# Covering a helical face of a cyclic nucleotide-binding domain protein

The surface covered here is a largely helical face of a cyclic nucleotide-binding domain-containing protein from Bacillota, where nonpolar patches mix with polar side chains and charged loops. A 66-residue minibinder lays two helices across it.

Target sequence: MKVSFLLETALFQGIAPQELETLLPRLRMHKEQFSKGAVIYHAGERIRELGIVVSGRIQIETYDLWGNRSVLDSIGPKTIFAETYACLPDEVMLVTVSASEDSEVYFLDAHAMIKAASTHPALIQNLLTLTAQKNLNLSRRIFHTSAKTIRARLQSYLSFEATRQHSNDFYLPFNRQQLADYLSVDRSALSNELSKMQKEGYLKIHKNHVIFHKK

Starting binder: MSIEELFQKYMKVLKAASKAYRAFLRRRRRDGGDDGDDDDDDDLFRFFERYQIILVRLQRELLKAL

Computed backbone of the complex, before any changes:
Amino acid sequence: MKVSFLLETALFQGIAPQELETLLPRLRMHKEQFSKGAVIYHAGERIRELGIVVSGRIQIETYDLWGNRSVLDSIGPKTIFAETYACLPDEVMLVTVSASEDSEVYFLDAHAMIKAASTHPALIQNLLTLTAQKNLNLSRRIFHTSAKTIRARLQSYLSFEATRQHSNDFYLPFNRQQLADYLSVDRSALSNELSKMQKEGYLKIHKNHVIFHKK
Amino acid sequence: MSIEELFQKYMKVLKAASKAYRAFLRRRRRDGGDDGDDDDDDDLFRFFERYQIILVRLQRELLKAL
């Protein structure tokens, strides 16, 4: 267990290193390694431990009635997963959690974490902040995908970015595939629409650089 | 209500909201951003906004209890 790594995670914000060393046994923290493709949690399980990715990458996925796989999320280092189900042990997992790369994961007992909040309320405060941030990201995606056309979604998102960055001349935090995924549109359809909007004078775009002409 | 009970309620609502959000996003992907029947989607969108209101309220109550 690397205390220095854990101190860099949002979950342990505000906890001194010496306190964290004594806290780790109370949380029943342990580490495991997973080969690429290994399943960490199956749909249908009841679980008690949340995970923290140390290295590698974790996928959250679901399967429909016909066995078709959908990847819901991809999670890198310093990020937690399965916290919702670990905190609700009477609920069965509706998703499968797997390693998409060779990965190292730290696990902790969710009940032990809640009990430790009596002496370390920062643990609950930090988890609230983390889950609120995840929810805000989903809410923003819902807002931008409420429009039905690619153009309307792009206009909604680009207007938001221009406002947030206080400029009509800015860089996107996405490559083209990431932007398509964020807006829930096909990449080639997105590229075609961007070309149309540029030809019509609504914007200029090169790679991730945008000059947005709000008309 | 105890901190544990408030936290359990918060996590249950969060789970339900996440499920609804993911279902909405999958529907939007299948529609491909084209013309579709979206009357049901508008109702789902208003439903998602109610989850946001509930989650913010529960978070505030939890922060006051800490």
């Amino acid at each position: 267990m690397k205390v220095s790594f854990l101190l860099e995670t949002a979950l342990f914000q505000g906890i001194a290193p010496q306190e964290l060393e004594t806290l780790l046994p109370r949380l029943r923290m342990h580490k495991e390694q997973f080969s690429k493709g290994a399943v960490i949690y199956h749909a249908g399980e009841r679980i008690r431990e949340l995970g923290i990715v140390v290295s590698g990458r974790i996928q959250i996925e679901t399967y429909d009635l016909w066995g078709n796989r959908s990847v819901l999320d991809s999670i890198g280092p310093k990020t937690i997963f399965a916290e919702t189900y670990a905190c609700l042990p009477d609920e069965v997992m509706l998703v499968t959690v797997s390693a998409s790369e060779d990965s190292e994961v730290y696990f902790l007992d969710a009940h032990a974490m809640i009990k430790a909040a009596s002496t370390h309320p920062a643990l609950i405060q930090n988890l609230l902040t983390l889950t609120a941030q995840k929810n805000l990201n989903l809410s923003r995606r819902i807002f931008h995908t409420s429009a039905k056309t690619i153009r309307a979604r792009l206009q909604s998102y680009l207007s938001f970015e221009a406002t947030r960055q206080h400029s009509n001349d800015f860089y996107l935090p996405f490559n083209r595939q990431q932007l398509a995924d964020y807006l829930s549109v096909d990449r080639s359809a997105l590229s075609n629409e961007l070309s149309k909007m540029q030809k019509e004078g609504y914007l200029k775009i090169h790679k991730n650089h945008v000059i947005f002409h709000k008309k | 209500m105890s901190i544990e009970e408030l936290f359990q309620k918060y996590m249950k609502v969060l789970k339900a909201a996440s499920k609804a959000y993911r279902a909405f996003l999958r529907r939007r992907r299948r529609d491909g951003g084209d013309d579709g029947d979206d009357d049901d989607d508008d109702d789902l969108f208003r439903f998602f906004e109610r989850y946001q209101i509930i989650l913010v309220r529960l978070q505030r109550e939890l922060l006051k209890a800490l």

All structures and shifts in binding described here come from computation, not measurement. Each variant is built on and compared with the current lead, the best design up to that point.

## Around the target's Leu88, Thr131 and Asn135

In which direction does K15L shift predicted affinity? Upward. In the binder's first helix, Lys15 lies against the target's Thr84, Tyr85 and Leu88 and forms a salt bridge with Glu91. Leucine touches the same residues, while the binder's Lys19 takes over the salt bridge. A nonpolar side chain probably suits this partly greasy patch better than a charged one. K15L is carried forward.

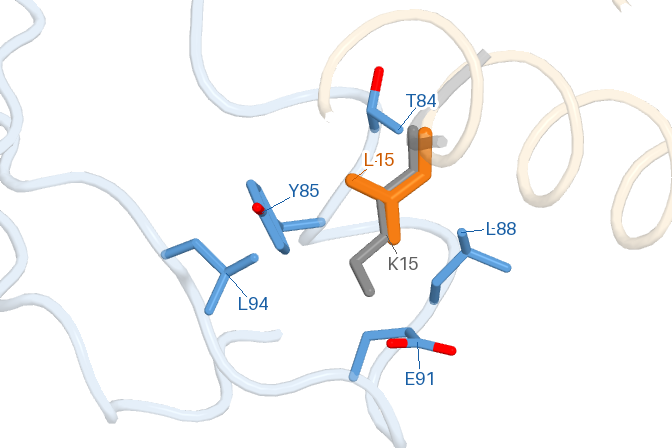
K15L beside the target's Thr84, Tyr85, Leu88 and Glu91, with the old side chain gray, the new one orange and target residues blue. Here and below, any dashes link polar atoms that lie close in one sampled model; the description keeps to bonds found in a majority of the models.

How does predicted affinity respond to L55F? It falls sharply. Leu55, in the binder's second helix, only grazes the target's Asn135, and with phenylalanine there the complex cannot be placed reliably. The contacts offer no explanation.

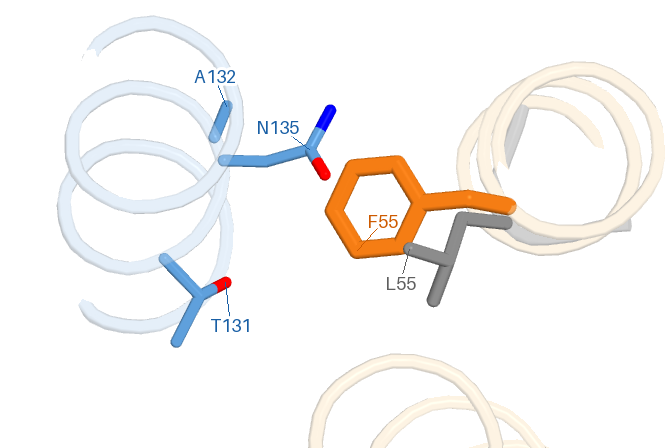
L55F near the target's Thr131, Ala132 and Asn135.

What does L15S do to complex formation? It is predicted to disfavour it. The binder's Leu15 covers the target's Thr84, Tyr85, Leu88 and Glu91, whereas serine loses Tyr85 and scarcely reaches the others. Removing lysine's charge is apparently not enough: the patch also seems to need filling.

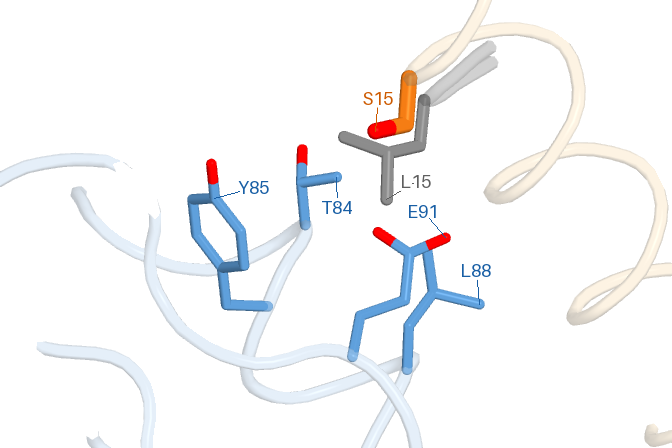
L15S beside the target's Thr84, Tyr85, Leu88 and Glu91.

Is Y10F expected to be affinity-enhancing, affinity-reducing or affinity-neutral? Strongly affinity-reducing, with no dependable binding arrangement. Tyr10, in the binder's first helix, rests against the target's Leu128 and Thr131 and hydrogen-bonds to the latter. Phenylalanine lacks only the hydroxyl, which suggests that this bond helps anchor the helix.

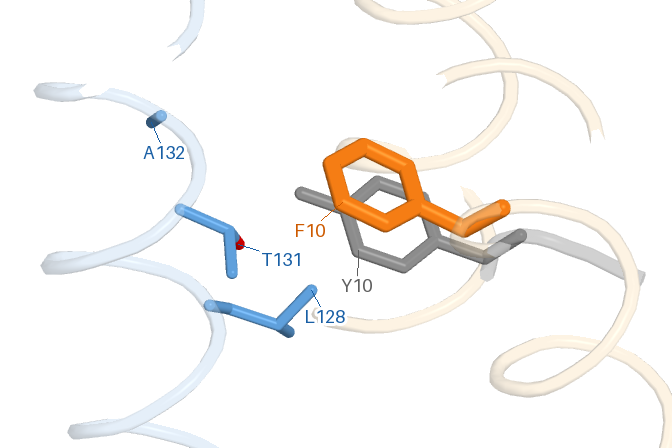
Y10F near the target's Leu128, Thr131 and Ala132.

## The binder's two ends

Is L63R a help, a hindrance or neither for predicted binding? A help. Leu63, late in the binder's second helix, touches the target's Leu128. Arginine keeps that contact and adds a hydrogen bond to Thr129, plausibly because its long stem can cover a nonpolar neighbour while its tip reaches a polar one. The current lead now carries K15L and L63R.

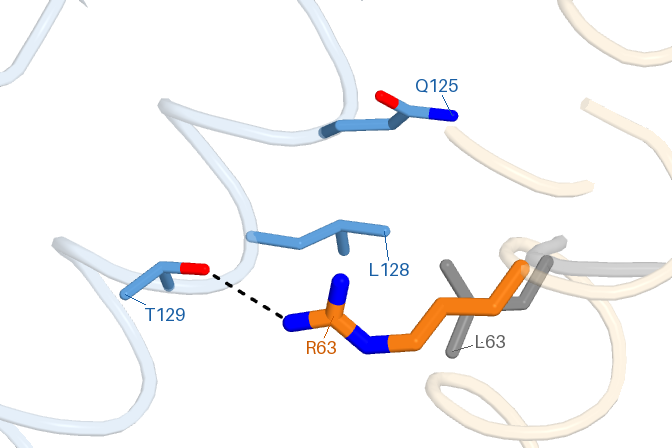
L63R beside the target's Gln125, Leu128 and Thr129.

Suppose E4S and L66R are both present: is the binder predicted to become poorer? Yes, much poorer, and its placement becomes uncertain. The binder's Glu4 lies against the target's Ile114, and its terminal Leu66 against Pro121, Ile124 and Gln125. Shortening one and charging the other may uncover nonpolar surface, but their effects cannot be separated.

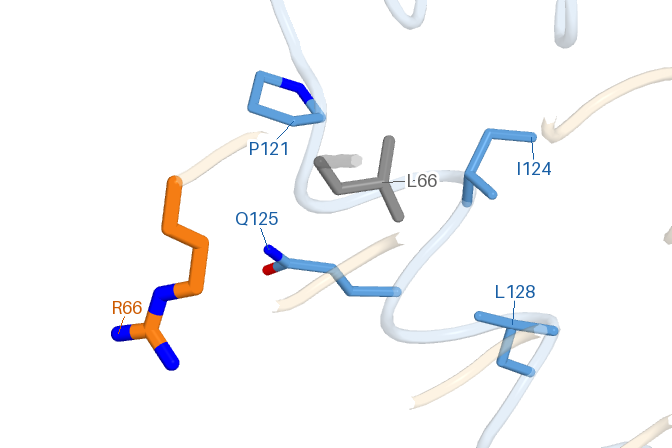
L66R near the target's Pro121, Ile124 and Gln125, with the variant superimposed on the earlier design's pose.

## From the target's Glu91 loop to Lys148

Which way does L25A move predicted affinity? Neither way, to any clear degree. Leu25, in the binder's first helix, contacts the target's Arg141, Ile142 and Thr145, while alanine merely brushes Ser184. The lost packing costs little, perhaps because other binder residues still cover Ile142.

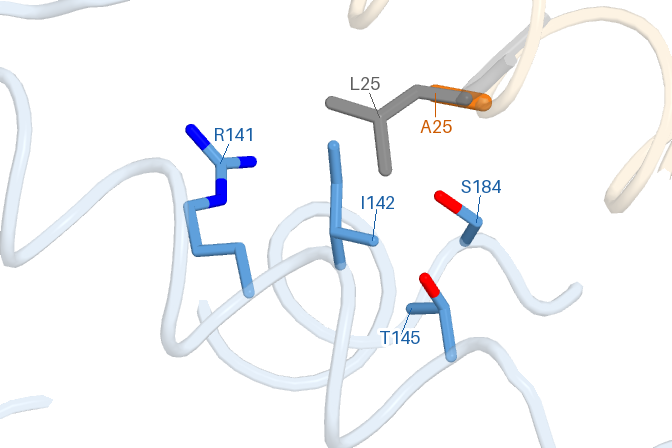
L25A among the target's Arg141, Ile142, Thr145 and Ser184.

What happens to predicted affinity with K19E and Q52R together? It falls. The binder's Glu19 still touches the target's Leu94 but loses the salt bridge to Glu91, whose charge it now shares. In the second helix, Gln52 hydrogen-bonds to the target's Asn135, whereas arginine finds no lasting partner. Either loss could be responsible.

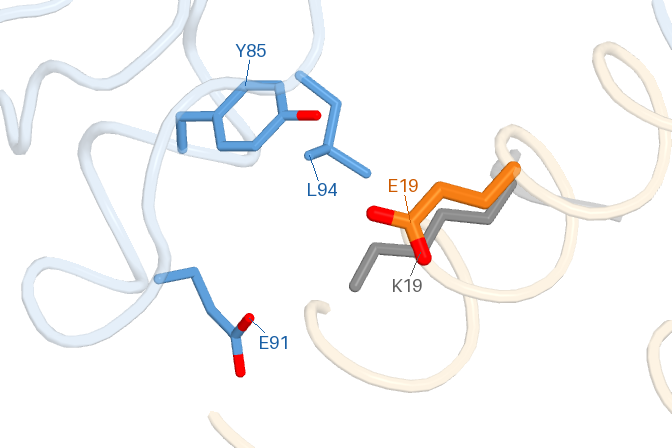
K19E beside the target's Tyr85, Glu91 and Leu94.

How do L15E and L66F together affect complex formation? It is predicted to be strongly disfavoured. The binder's Glu15 keeps the target's Thr84 and Tyr85, hydrogen-bonding to the latter, but loses Leu88 and Glu91. At the binder's tail, Phe66 retains Ile124 while losing Pro121 and Gln125. An acid near Glu91 is a plausible liability, although the poorer terminal fit may matter too.

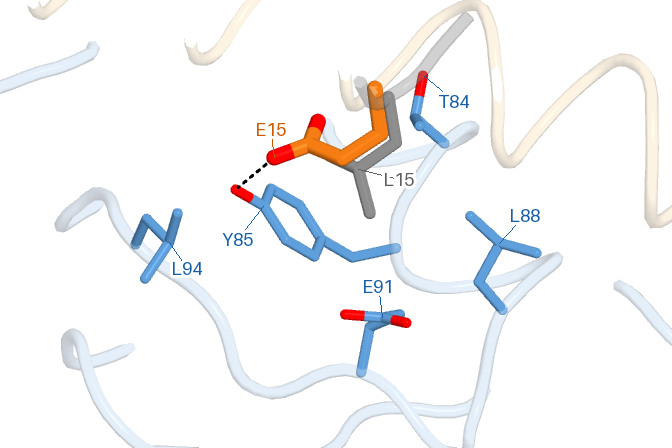
L15E beside the target's Thr84, Tyr85, Leu88 and Glu91.

Does D38S enhance predicted affinity, reduce it or leave it alone? It is roughly affinity-neutral. Asp38, in the binder's second helix, forms a salt bridge with Lys148 on a target loop, and serine makes no persistent contact. The pair probably contributes little, as is common where water competes for the charges.

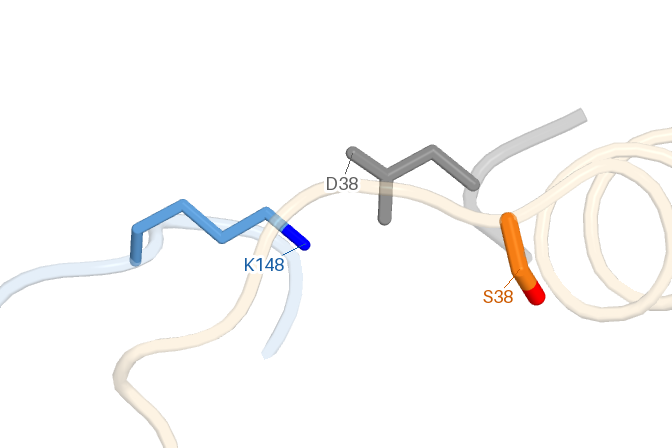
D38S and the target's Lys148.

## Along the target's Asn135 helix and its flanks

What is the verdict on L55F, now with Arg63 in the binder: help, hindrance or neither? Neither, by prediction. Where Leu55 skims the target's Asn135, phenylalanine settles against Ala132 and Asn135. The binder's Tyr51 gains a hydrogen bond to Asn135, while its Leu14 loses contact there. Arg63 may steady the complex enough to accommodate the ring, or the earlier result may reflect an uncertain prediction. The current lead keeps Leu55.

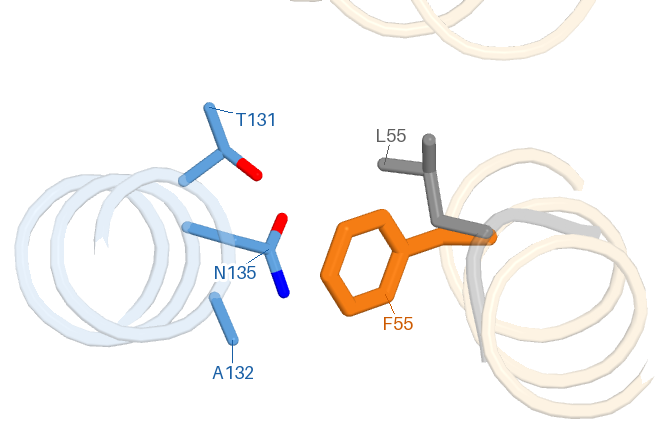
L55F beside the target's Thr131, Ala132 and Asn135.

Suppose the binder carries E4Q and R28Q: is it expected to bind less well? Yes, less well. Gln4 preserves the contact with the target's Ile114. Arg28, in the binder's first helix, hydrogen-bonds to the backbone of the target's Thr145 and Ser146, despite the like charges of Lys148 and Arg153 nearby. Glutamine loses those bonds and makes only glancing contacts. That is the likelier cause, though neither change is tested alone.

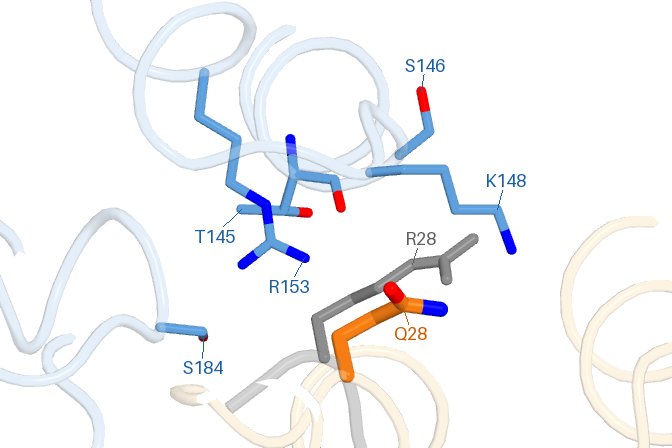
R28Q near the target's Thr145, Ser146, Lys148 and Arg153.

In which direction does R22D shift predicted affinity? In neither; it stays about level. Arg22, in the binder's first helix, leans on Leu72 in a target strand, which the shorter aspartate hardly reaches. Tolerance of a reversed charge suggests a peripheral position.

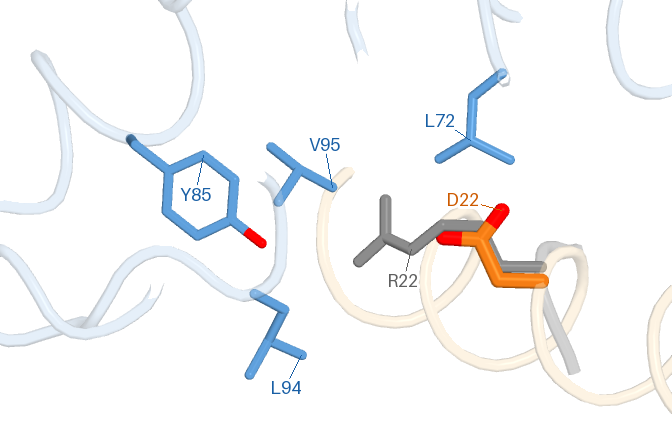
R22D near the target's Leu72, Tyr85 and Leu94.

How does predicted affinity change with L55K? It drops steeply, and no reliable complex emerges. The binder's Leu55 has only slight contact with the target's Asn135, so lost packing against the target hardly explains this. Since phenylalanine is tolerated in this same lead, the trouble may be a charge in a sheltered position, perhaps between the binder's helices.

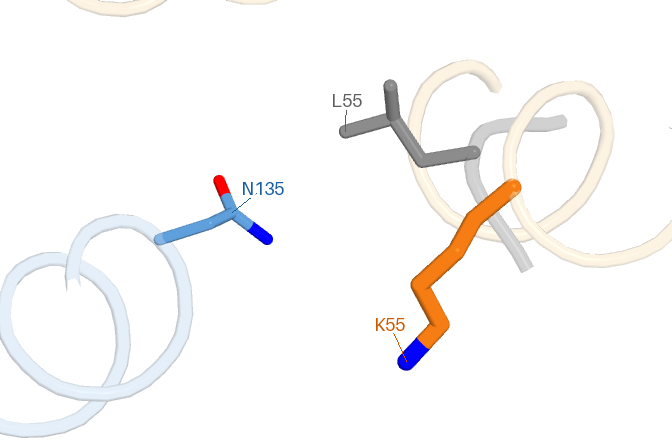
L55K near the target's Asn135, with the variant superimposed on the earlier design's pose.

What do E4R and M11R together do to complex formation? They are predicted to disfavour it heavily, leaving the binder without a trustworthy placement. The binder's Glu4 touches the target's Ile114, and its Met11 nestles among Glu83, Thr84, Cys87 and Leu88. Forcing a bulky charged group into methionine's site could be costly, but E4R may share the blame.

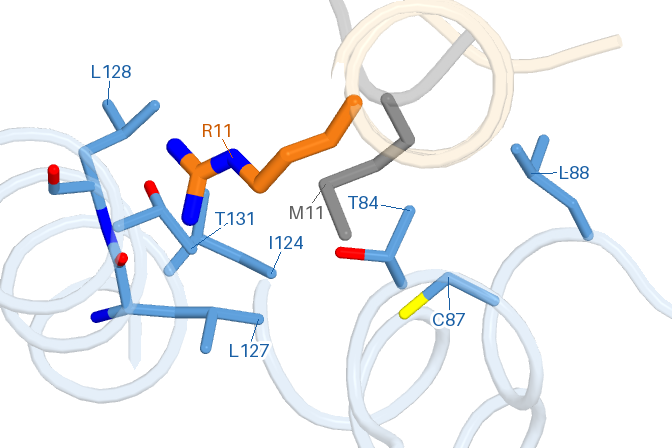
M11R near the target's Thr84, Cys87, Leu88 and Leu127, with the variant superimposed on the earlier design's pose.

Is the pairing of Y21S and R30E expected to enhance affinity, reduce it or be neutral? It is predicted to be affinity-enhancing. In the binder's first helix, Ser21 still touches the target's Leu138 and Ile142, as tyrosine does, while position 30 has no sustained target contact with either side chain. The binder's Phe24 gains contact with the target's Ser146, and its Gln52 gains a hydrogen bond to Ser139. A smaller residue may let the helices settle differently, or glutamate may ease repulsion in the binder's arginine-rich stretch, so neither change can claim the credit. Both are kept.

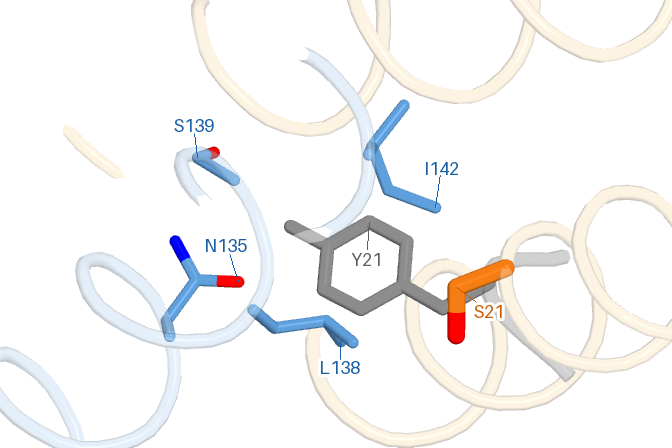
Y21S beside the target's Asn135, Leu138, Ser139 and Ile142.

## The whole interface

The best design combines K15L, Y21S, R30E and L63R. It is predicted to bind far better than the starting binder, with a confidently modelled interface.

Final binder: MSIEELFQKYMKVLLAASKASRAFLRRRREDGGDDGDDDDDDDLFRFFERYQIILVRLQRELRKAL

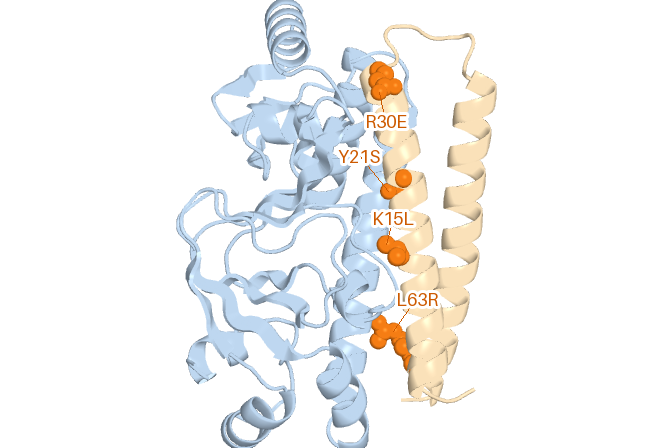
The final complex, with the target pale blue, the binder pale orange and side chains that differ from the start shown as orange spheres.

The predictions favour a nonpolar core. The binder's Phe7, Met11 and Leu15 cover the target's Cys87 and Leu88 region, while Phe24, Phe45 and Phe48 gather around Ile142, although these phenylalanines are never varied. The clearest preferences are for leucine at binder position 15, tyrosine at 10 to bond with the target's Thr131, and arginine at 63 to span Leu128 and Thr129.

Paired changes give weaker support for keeping the binder's Lys19 opposite Glu91, Gln52 by Asn135, Arg28 against the target backbone and Leu66 by Ile124, and for adopting Ser21 with Glu30. Binder positions 22, 25 and 38 each tolerate a smaller side chain. The predictions argue against serine at 15, phenylalanine at 10 and lysine at 55, and more tentatively against an acid facing the target's Glu91 or arginine at binder positions 11 and 66.